# Side-chain replacements in a minibinder against an Ancylostomatidae FCH domain-containing protein

The target was an FCH domain-containing protein from Ancylostomatidae, possibly a single domain of it.

Target sequence: MRLEDRDCDMRASMASTNDTKKLSSAKQEKAIMHDFEMHVKEIRAQLNEQIRCIGERTETQIAVLQEVDDFFRKRGEAEAEYSRQLEKLAKGIMQRHKAEKNRRDSWTQHAACSAWQQLVDDTKSEAQQRQVKLWILGKFYSFLVDCNNRI

Starting minibinder sequence: MLEVLIKFLIKAFKLLDKNPIDEEGLEELKKIFDEILEDENLSPEEKKIFTKFGKKFISVYEEAVKNQ

Predicted complex (target, then binder):
């Protein structure tokens, strides 16, 4: 049932004709009780529809949240693995260079070595940046969980 | 209300994904927060909750900038 225009056949009819004054007291009371019962029924139907709409909206919000949660968790796992692999690669090269320093004494005179070392340094820096971004995302996620628990 | 929090999270994620963690990123995060607060039709109580949530995000980002 829908909330409708509240114009008024019953009320207008009773107000507009002298014939309504001739109704017996018993008939008039019965008509008033019927009208009251119809209004109560109308209000109850409106409330039930509002409850149904809230339920549908709530289910949709939960479904969206669950999918968002799954995505960010899996995205974080992928970023953590990538970051870890980048760091492992860069640190491996740096440690080998340190271990072979004496054998590589002449390397510092070559522009290609300088460019190579810059790429390795940049790779380590990228890995570290991604780790900081993951830490921030973890905090953002925990704040979302905290907010959801306060509903 | 949860929809607004998720909107902020998604925009913050995009910021993190595309940009270095620096003072410019911090200002952009603050701008995103202010824009959502202004553009959404939030009740006074919802604004209080969102402000508390958004300030936590901004504080975490700011800490990360200072530790760089």
């Amino acid at each position: 049932m829908r909330l409708e225009d509240r114009d008024c056949d019953m009320r207008a009819s009773m107000a507009s004709t002298n014939d309504t004054k001739k109704l017996s007291s018993a008939k008039q009371e019965k008509a008033i009780m019927h009208d009251f019962e119809m209004h109560v029924k109308e209000i109850r139907a409106q409330l039930n529809e509002q409850i149904r709409c809230i339920g549908e909206r709530t289910e949709t919000q939960i479904a969206v949240l669950q999918e968002v949660d799954d995505f960010f968790r899996k995205r974080g796992e992928a970023e953590a693995e990538y970051s870890r692999q980048l760091e492992k690669l860069a640190k491996g090269i740096m440690q080998r260079h340190k271990a072979e320093k004496n054998r590589r004494d002449s390397w510092t005179q070559h522009a290609a070595c300088s460019a190579w070392q810059q790429l390795v340094d940049d790779t380590k820096s990228e890995a570290q940046q991604r780790q900081v971004k993951l830490w921030i995302l973890g905090k953002f996620y925990s704040f979302l969980v905290d907010c959801n628990n306060r509903i | 209300m949860l929809e607004v929090l998720i909107k902020f999270l998604i925009k913050a994620f995009k910021l993190l994904d595309k940009n270095p963690i620096d003072e410019e990123g911090l200002e952009e995060l603050k701008k995103i927060f202010d824009e959502i607060l202004e553009d959404e039709n939030l009740s006074p109580e919802e604004k209080k909750i969102f402000t508390k949530f958004g300030k936590k995000f901004i504080s975490v980002y700011e800490e990360a900038v200072k530790n760089q």

All structures and binding effects described here were predicted by computation and are not experimental findings.

## 1. I21W

I21, in a binder loop, lay against target V132, K133 and I136 and was replaced with tryptophan. Against the parent sequence, at this point the starting design, the variant lost heavily on predicted affinity. It could not be placed reliably on the target, so its contacts were unknown. The large, rigid indole may not have fitted the space that held isoleucine.

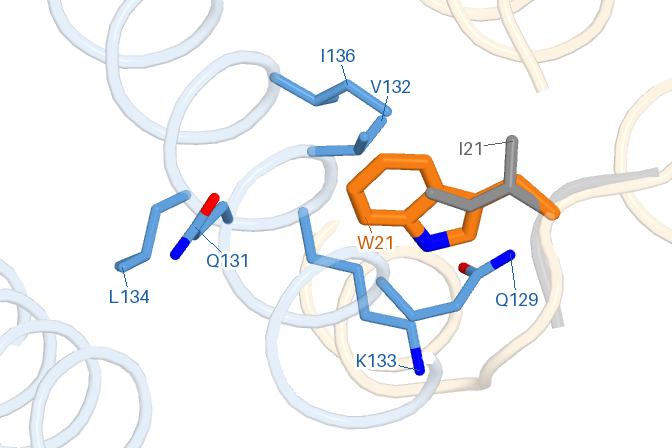
I21W laid onto the earlier design's pose near target V132, K133 and I136, with the old side chain gray, the new one orange and target residues blue. These views use one predicted model apiece and draw its polar contacts as dashes; the discussion ignores those that don't recur across predictions.

## 2. V60L

V60, in binder helix 3, touched target W135, I136, K139, F140 and F143. The computed effect of V60L on binding was favorable, and the variant became the parent sequence.

L60 kept W135, K139 and F140 but left I136 and F143. Nearby, binder K52, K56 and F57 gained contacts with target F143, F140 and I136, respectively, while helix 1 gave up some of its own. Leucine is longer than valine and better suited to a helix, so it may have seated helix 3 more comfortably on this largely aromatic patch.

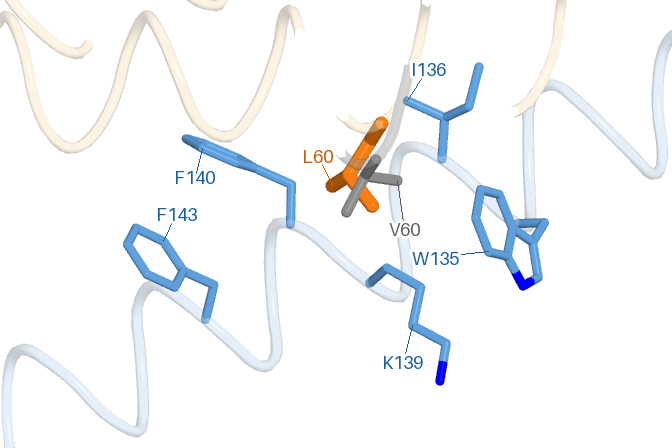
V60L with target W135, I136, K139, F140 and F143.

## 3. E63L

E63, in binder helix 3, rested against target W135. Compared with the parent sequence, E63L produced much looser binding in the prediction and was dropped.

L63 only grazed W135. Binder K52, F53 and K56 also lost contacts with target F143, C147 and F140, although helix 1 gained others. Glutamate can lay its methylene groups along a ring while keeping its charge in water, an arrangement that branched, nonpolar leucine perhaps could not reproduce.

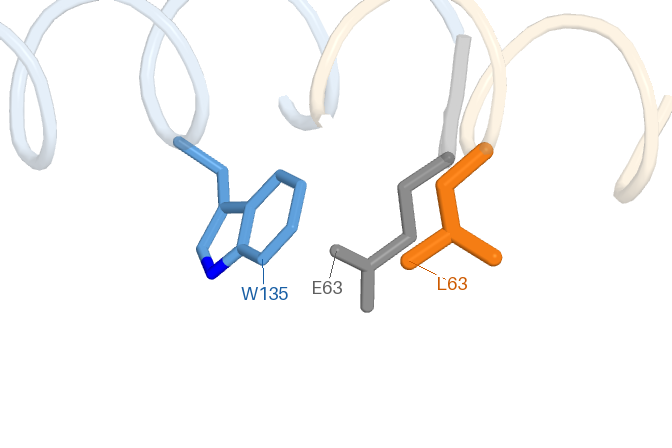
E63L beside target W135.

## 4. I6L

I6, in binder helix 1, contacted target L65. With I6L, the binder was expected to hold the target about as strongly as before, and I6 was retained. L6 made only a glancing contact with target V68, suggesting that the exact shape of this aliphatic side chain mattered little.

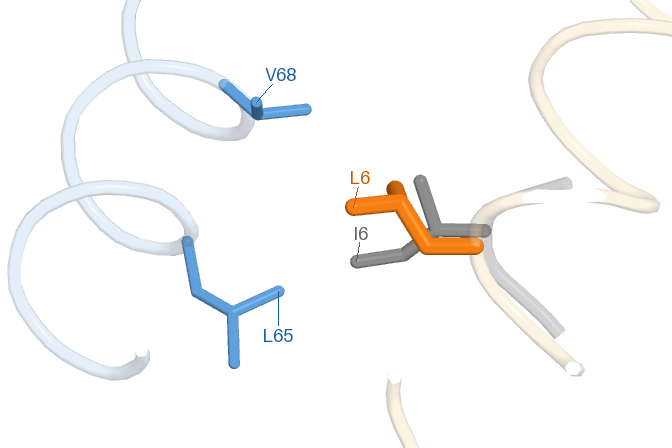
I6L with target L65 and V68.

## 5. F8M

F8, in binder helix 1, had no consistent contact with the target. The F8M variant beat the parent sequence on predicted affinity and took its place, carrying V60L along.

M8 reached target F140 and L144. At the binder's N-terminus, M1 picked up target N148 and I151, and L2 picked up Q61. Binder L9 left F140, and binder D17 lost both its salt bridge to target R75 and its proximity to the like-charged E79. Flexible methionine probably reached a hydrophobic surface that the stiff phenyl ring could not, though the wider rearrangement may also have contributed.

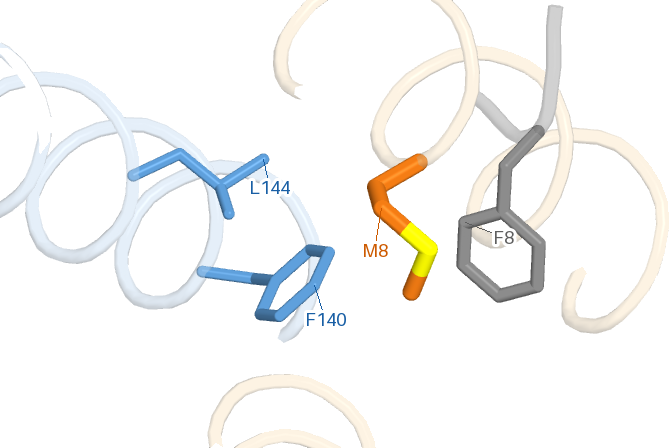
F8M with target F140 and L144.

## 6. F57L

F57, in binder helix 3, sat against target I136 and F140. The modelled effect of F57L on binding was essentially null, and the parent sequence stood. L57 kept F140, while binder L60 took over the contact with I136. An aromatic ring seemed dispensable as long as a sizeable hydrophobic side chain remained.

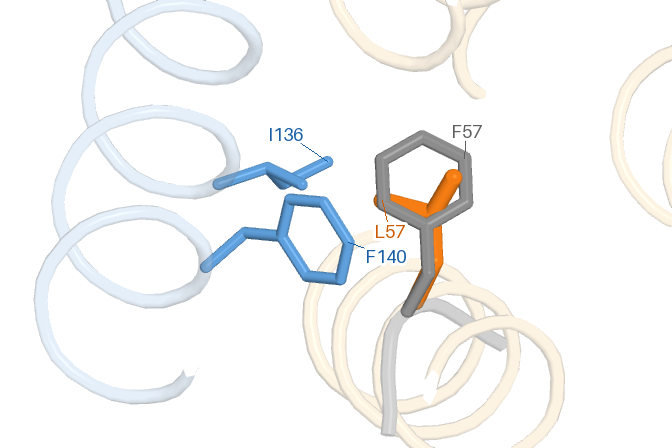
F57L with target I136 and F140.

## 7. K52Y

K52, in binder helix 3, touched target F143 and lay near the similarly positive target R150. K52Y gave predicted binding equivalent to that of the parent sequence and was not kept. Y52 preserved the F143 contact and removed the pairing of like charges, which suggested that any repulsion had cost little.

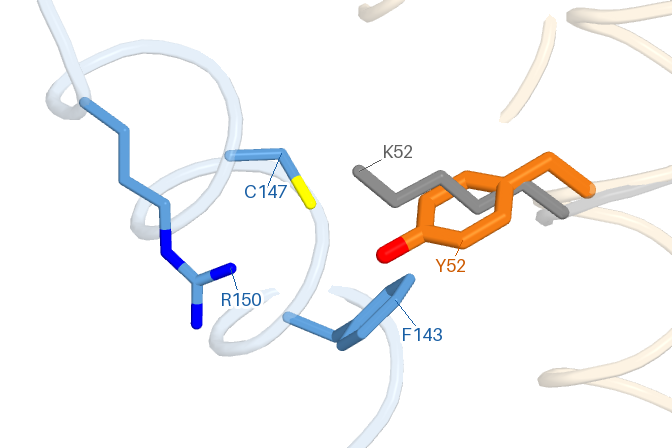
K52Y with target F143, C147 and R150.

## 8. K52M

The same binder lysine, beside target F143 and R150, was next replaced with methionine. This variant was predicted to bind about as strongly as the parent sequence, which was retained. M52 touched target C147 instead of F143, apparently trading one modest nonpolar contact for another.

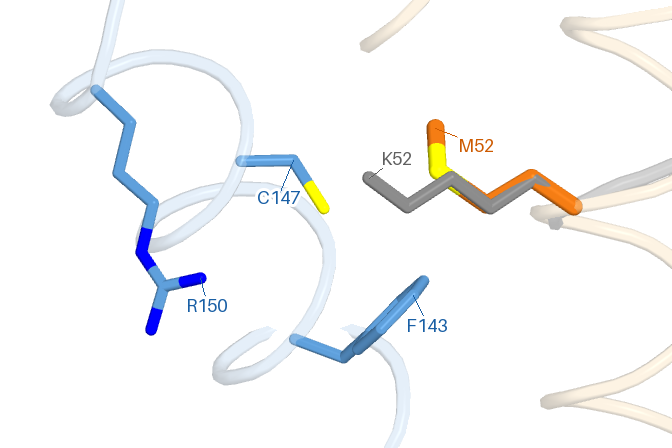
K52M with target F143, C147 and R150.

## 9. L2Y

L2, near the start of binder helix 1, contacted target Q61 and L65. The L2Y variant tied with the parent sequence on computed affinity, so leucine stayed. Y2 met the same target residues. The end of the helix probably had room for a ring but offered it nothing extra.

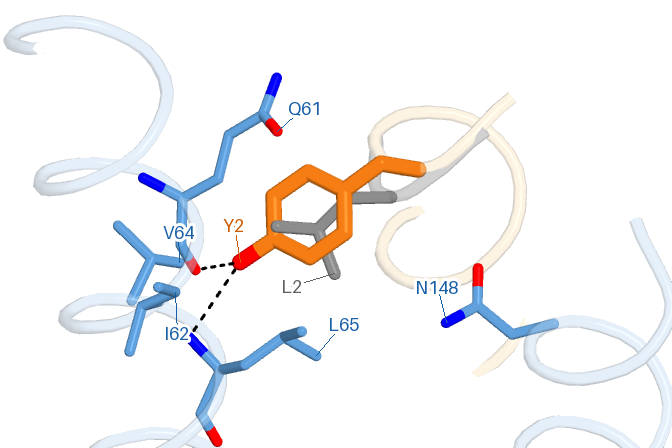
L2Y with target Q61, L65 and neighboring residues.

## 10. K52R

Binder K52, which lay against target F143 and close to R150, was replaced with arginine. The predicted effect on binding was negligible, and the parent sequence was unchanged. R52 remained near R150 but no longer touched F143, implying that this contact contributed little from position 52.

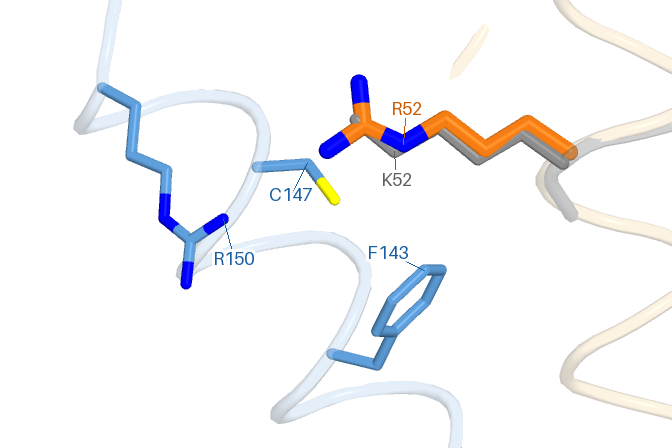
K52R with target F143, C147 and R150.

## 11. L9V

L9, in binder helix 1, lay against target F72 and Y141. L9V produced roughly equivalent binding in the model and was not carried forward. V9 still reached both rings. Binder I6 shifted from target V68 to L65, and binder F13 lost target L137. A shorter aliphatic group seemed sufficient, perhaps helped by a small adjustment of the helix.

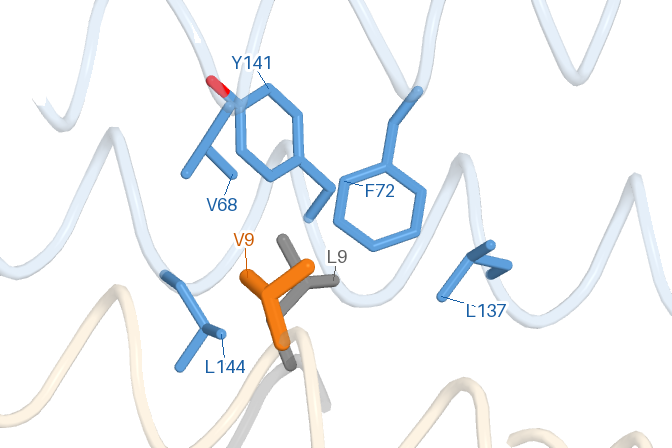
L9V with target F72, Y141 and neighboring residues.

## 12. P20A

P20, in the binder loop just before I21, only brushed target Q129. With P20A, the binder was predicted to bind far less strongly, and the variant was discarded.

A20 brushed Q129 in the same way. Further off, binder M1, I6 and M8 lost target N148, V68 and L144, respectively, while binder D17 regained its salt bridge with target R75. The local contacts did not explain the result, although a change in the loop might have shifted helix 1.

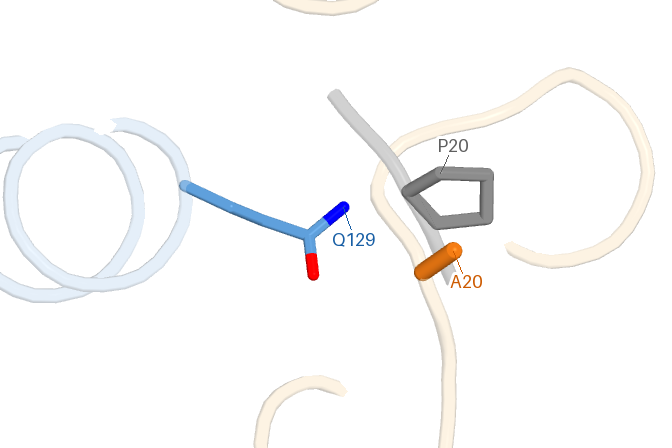
P20A beside target Q129.

## 13. K52E

K52E reversed the charge of the binder lysine next to target F143 and R150. The variant was level with the parent sequence on predicted affinity, and lysine was retained. E52 made only faint contact with target F143 and C147, and no salt bridge to R150 appeared. Since aromatic, nonpolar, positive and negative side chains all fared alike, position 52 was probably peripheral.

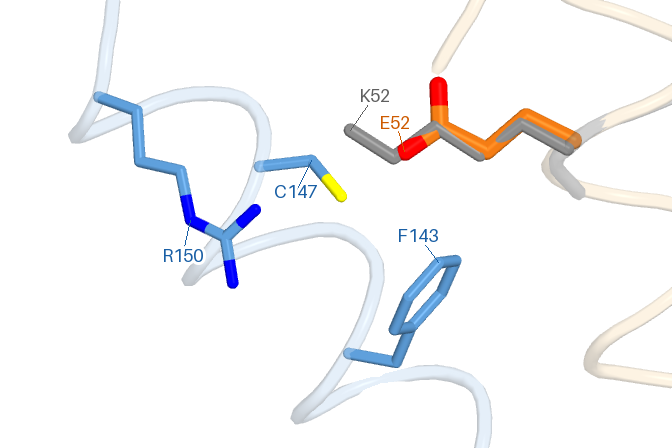
K52E with target F143, C147 and R150.

## 14. F57S

Binder F57, in contact with target I136 and F140, was replaced with serine. The computed effect on binding was strongly unfavorable, and F57 stayed.

S57 still touched F140 and binder L60 picked up I136, much as in the leucine variant. This time, however, binder M8 lost target F140 and L144, and binder M1 lost target N148. Because leucine was tolerated, the likely requirement was hydrophobic bulk. Small, polar serine may have left a gap that unsettled the binder's helices.

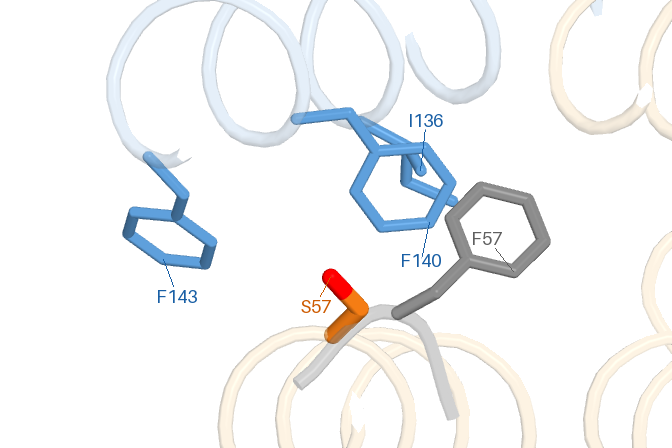
F57S with target I136, F140 and F143.

## 15. Y61I

Y61, in binder helix 3, had only a marginal contact with target I136. Y61I gave about the same predicted binding as the parent sequence and was not adopted. I61 settled against I136, as did binder I21, but binder M8 lost target F140 and L144. The gains and losses may have cancelled.

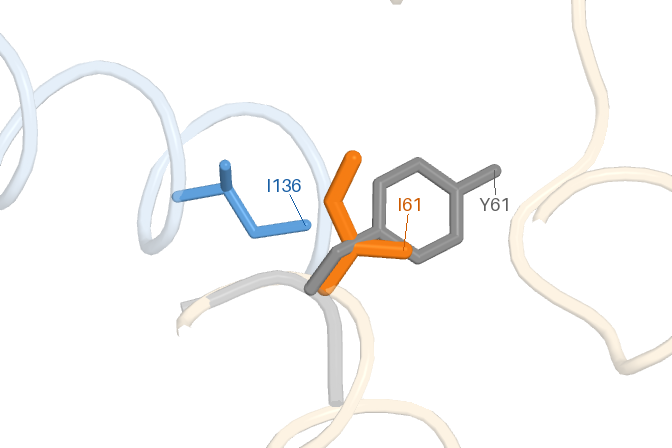
Y61I beside target I136.

## 16. P20Y

Binder P20, lightly touching target Q129, was replaced with tyrosine. The variant was expected to bind about as strongly as the parent sequence, and proline was kept. Y20 made fuller contact with Q129, while binder F13 lost target L137. Proline's rigidity was therefore not essential. Proline and tyrosine may both have supplied a surface that alanine lacked, but this remained uncertain.

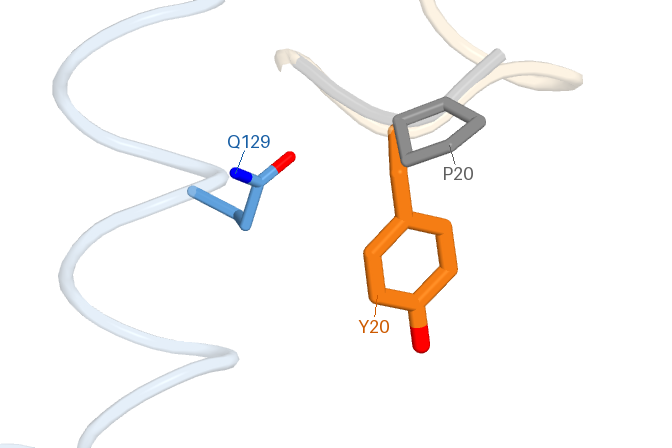
P20Y beside target Q129.

## The final design and what the target favors

The best design carried V60L and F8M. It was predicted to bind far better than the starting design, with a confidently modelled interface.

Final sequence: MLEVLIKMLIKAFKLLDKNPIDEEGLEELKKIFDEILEDENLSPEEKKIFTKFGKKFISLYEEAVKNQ

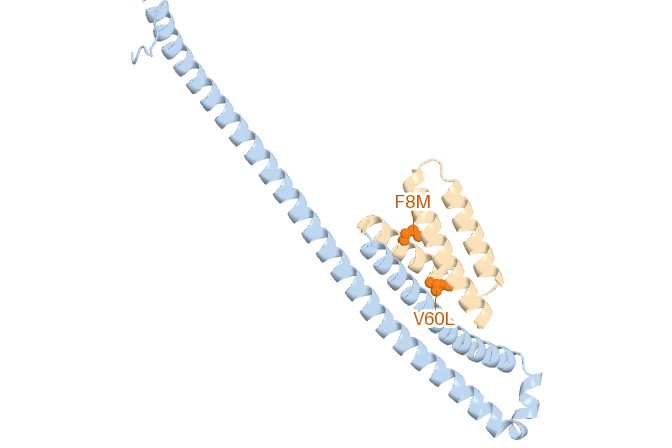
The final complex, with the target pale blue, the binder pale orange and the side chains that differ from the start shown as orange spheres.

The predictions favored hydrophobic coverage of the target's helical surface around W135, I136, F140, F143 and L144, extending to L65, V68 and F72. On binder helix 1, flexible methionine at position 8 was preferred to phenylalanine, while positions 2, 6 and 9 accepted the other hydrophobic side chains tried. On helix 3, the predictions favored leucine over valine at 60, phenylalanine or leucine at 57, and glutamate over leucine at 63. Binder L5, F13, L16 and F53 also lay in the interface, and L16, N19 and I21 formed backbone hydrogen bonds with target K133 or Q129. Of these residues, only I21 was varied.

Changing the charge at binder position 52 or putting isoleucine at 61 brought no predicted gain. The replacements to avoid, according to the predictions, were bulky tryptophan at 21, alanine at 20, small polar serine at 57 and leucine in place of the glutamate beside target W135.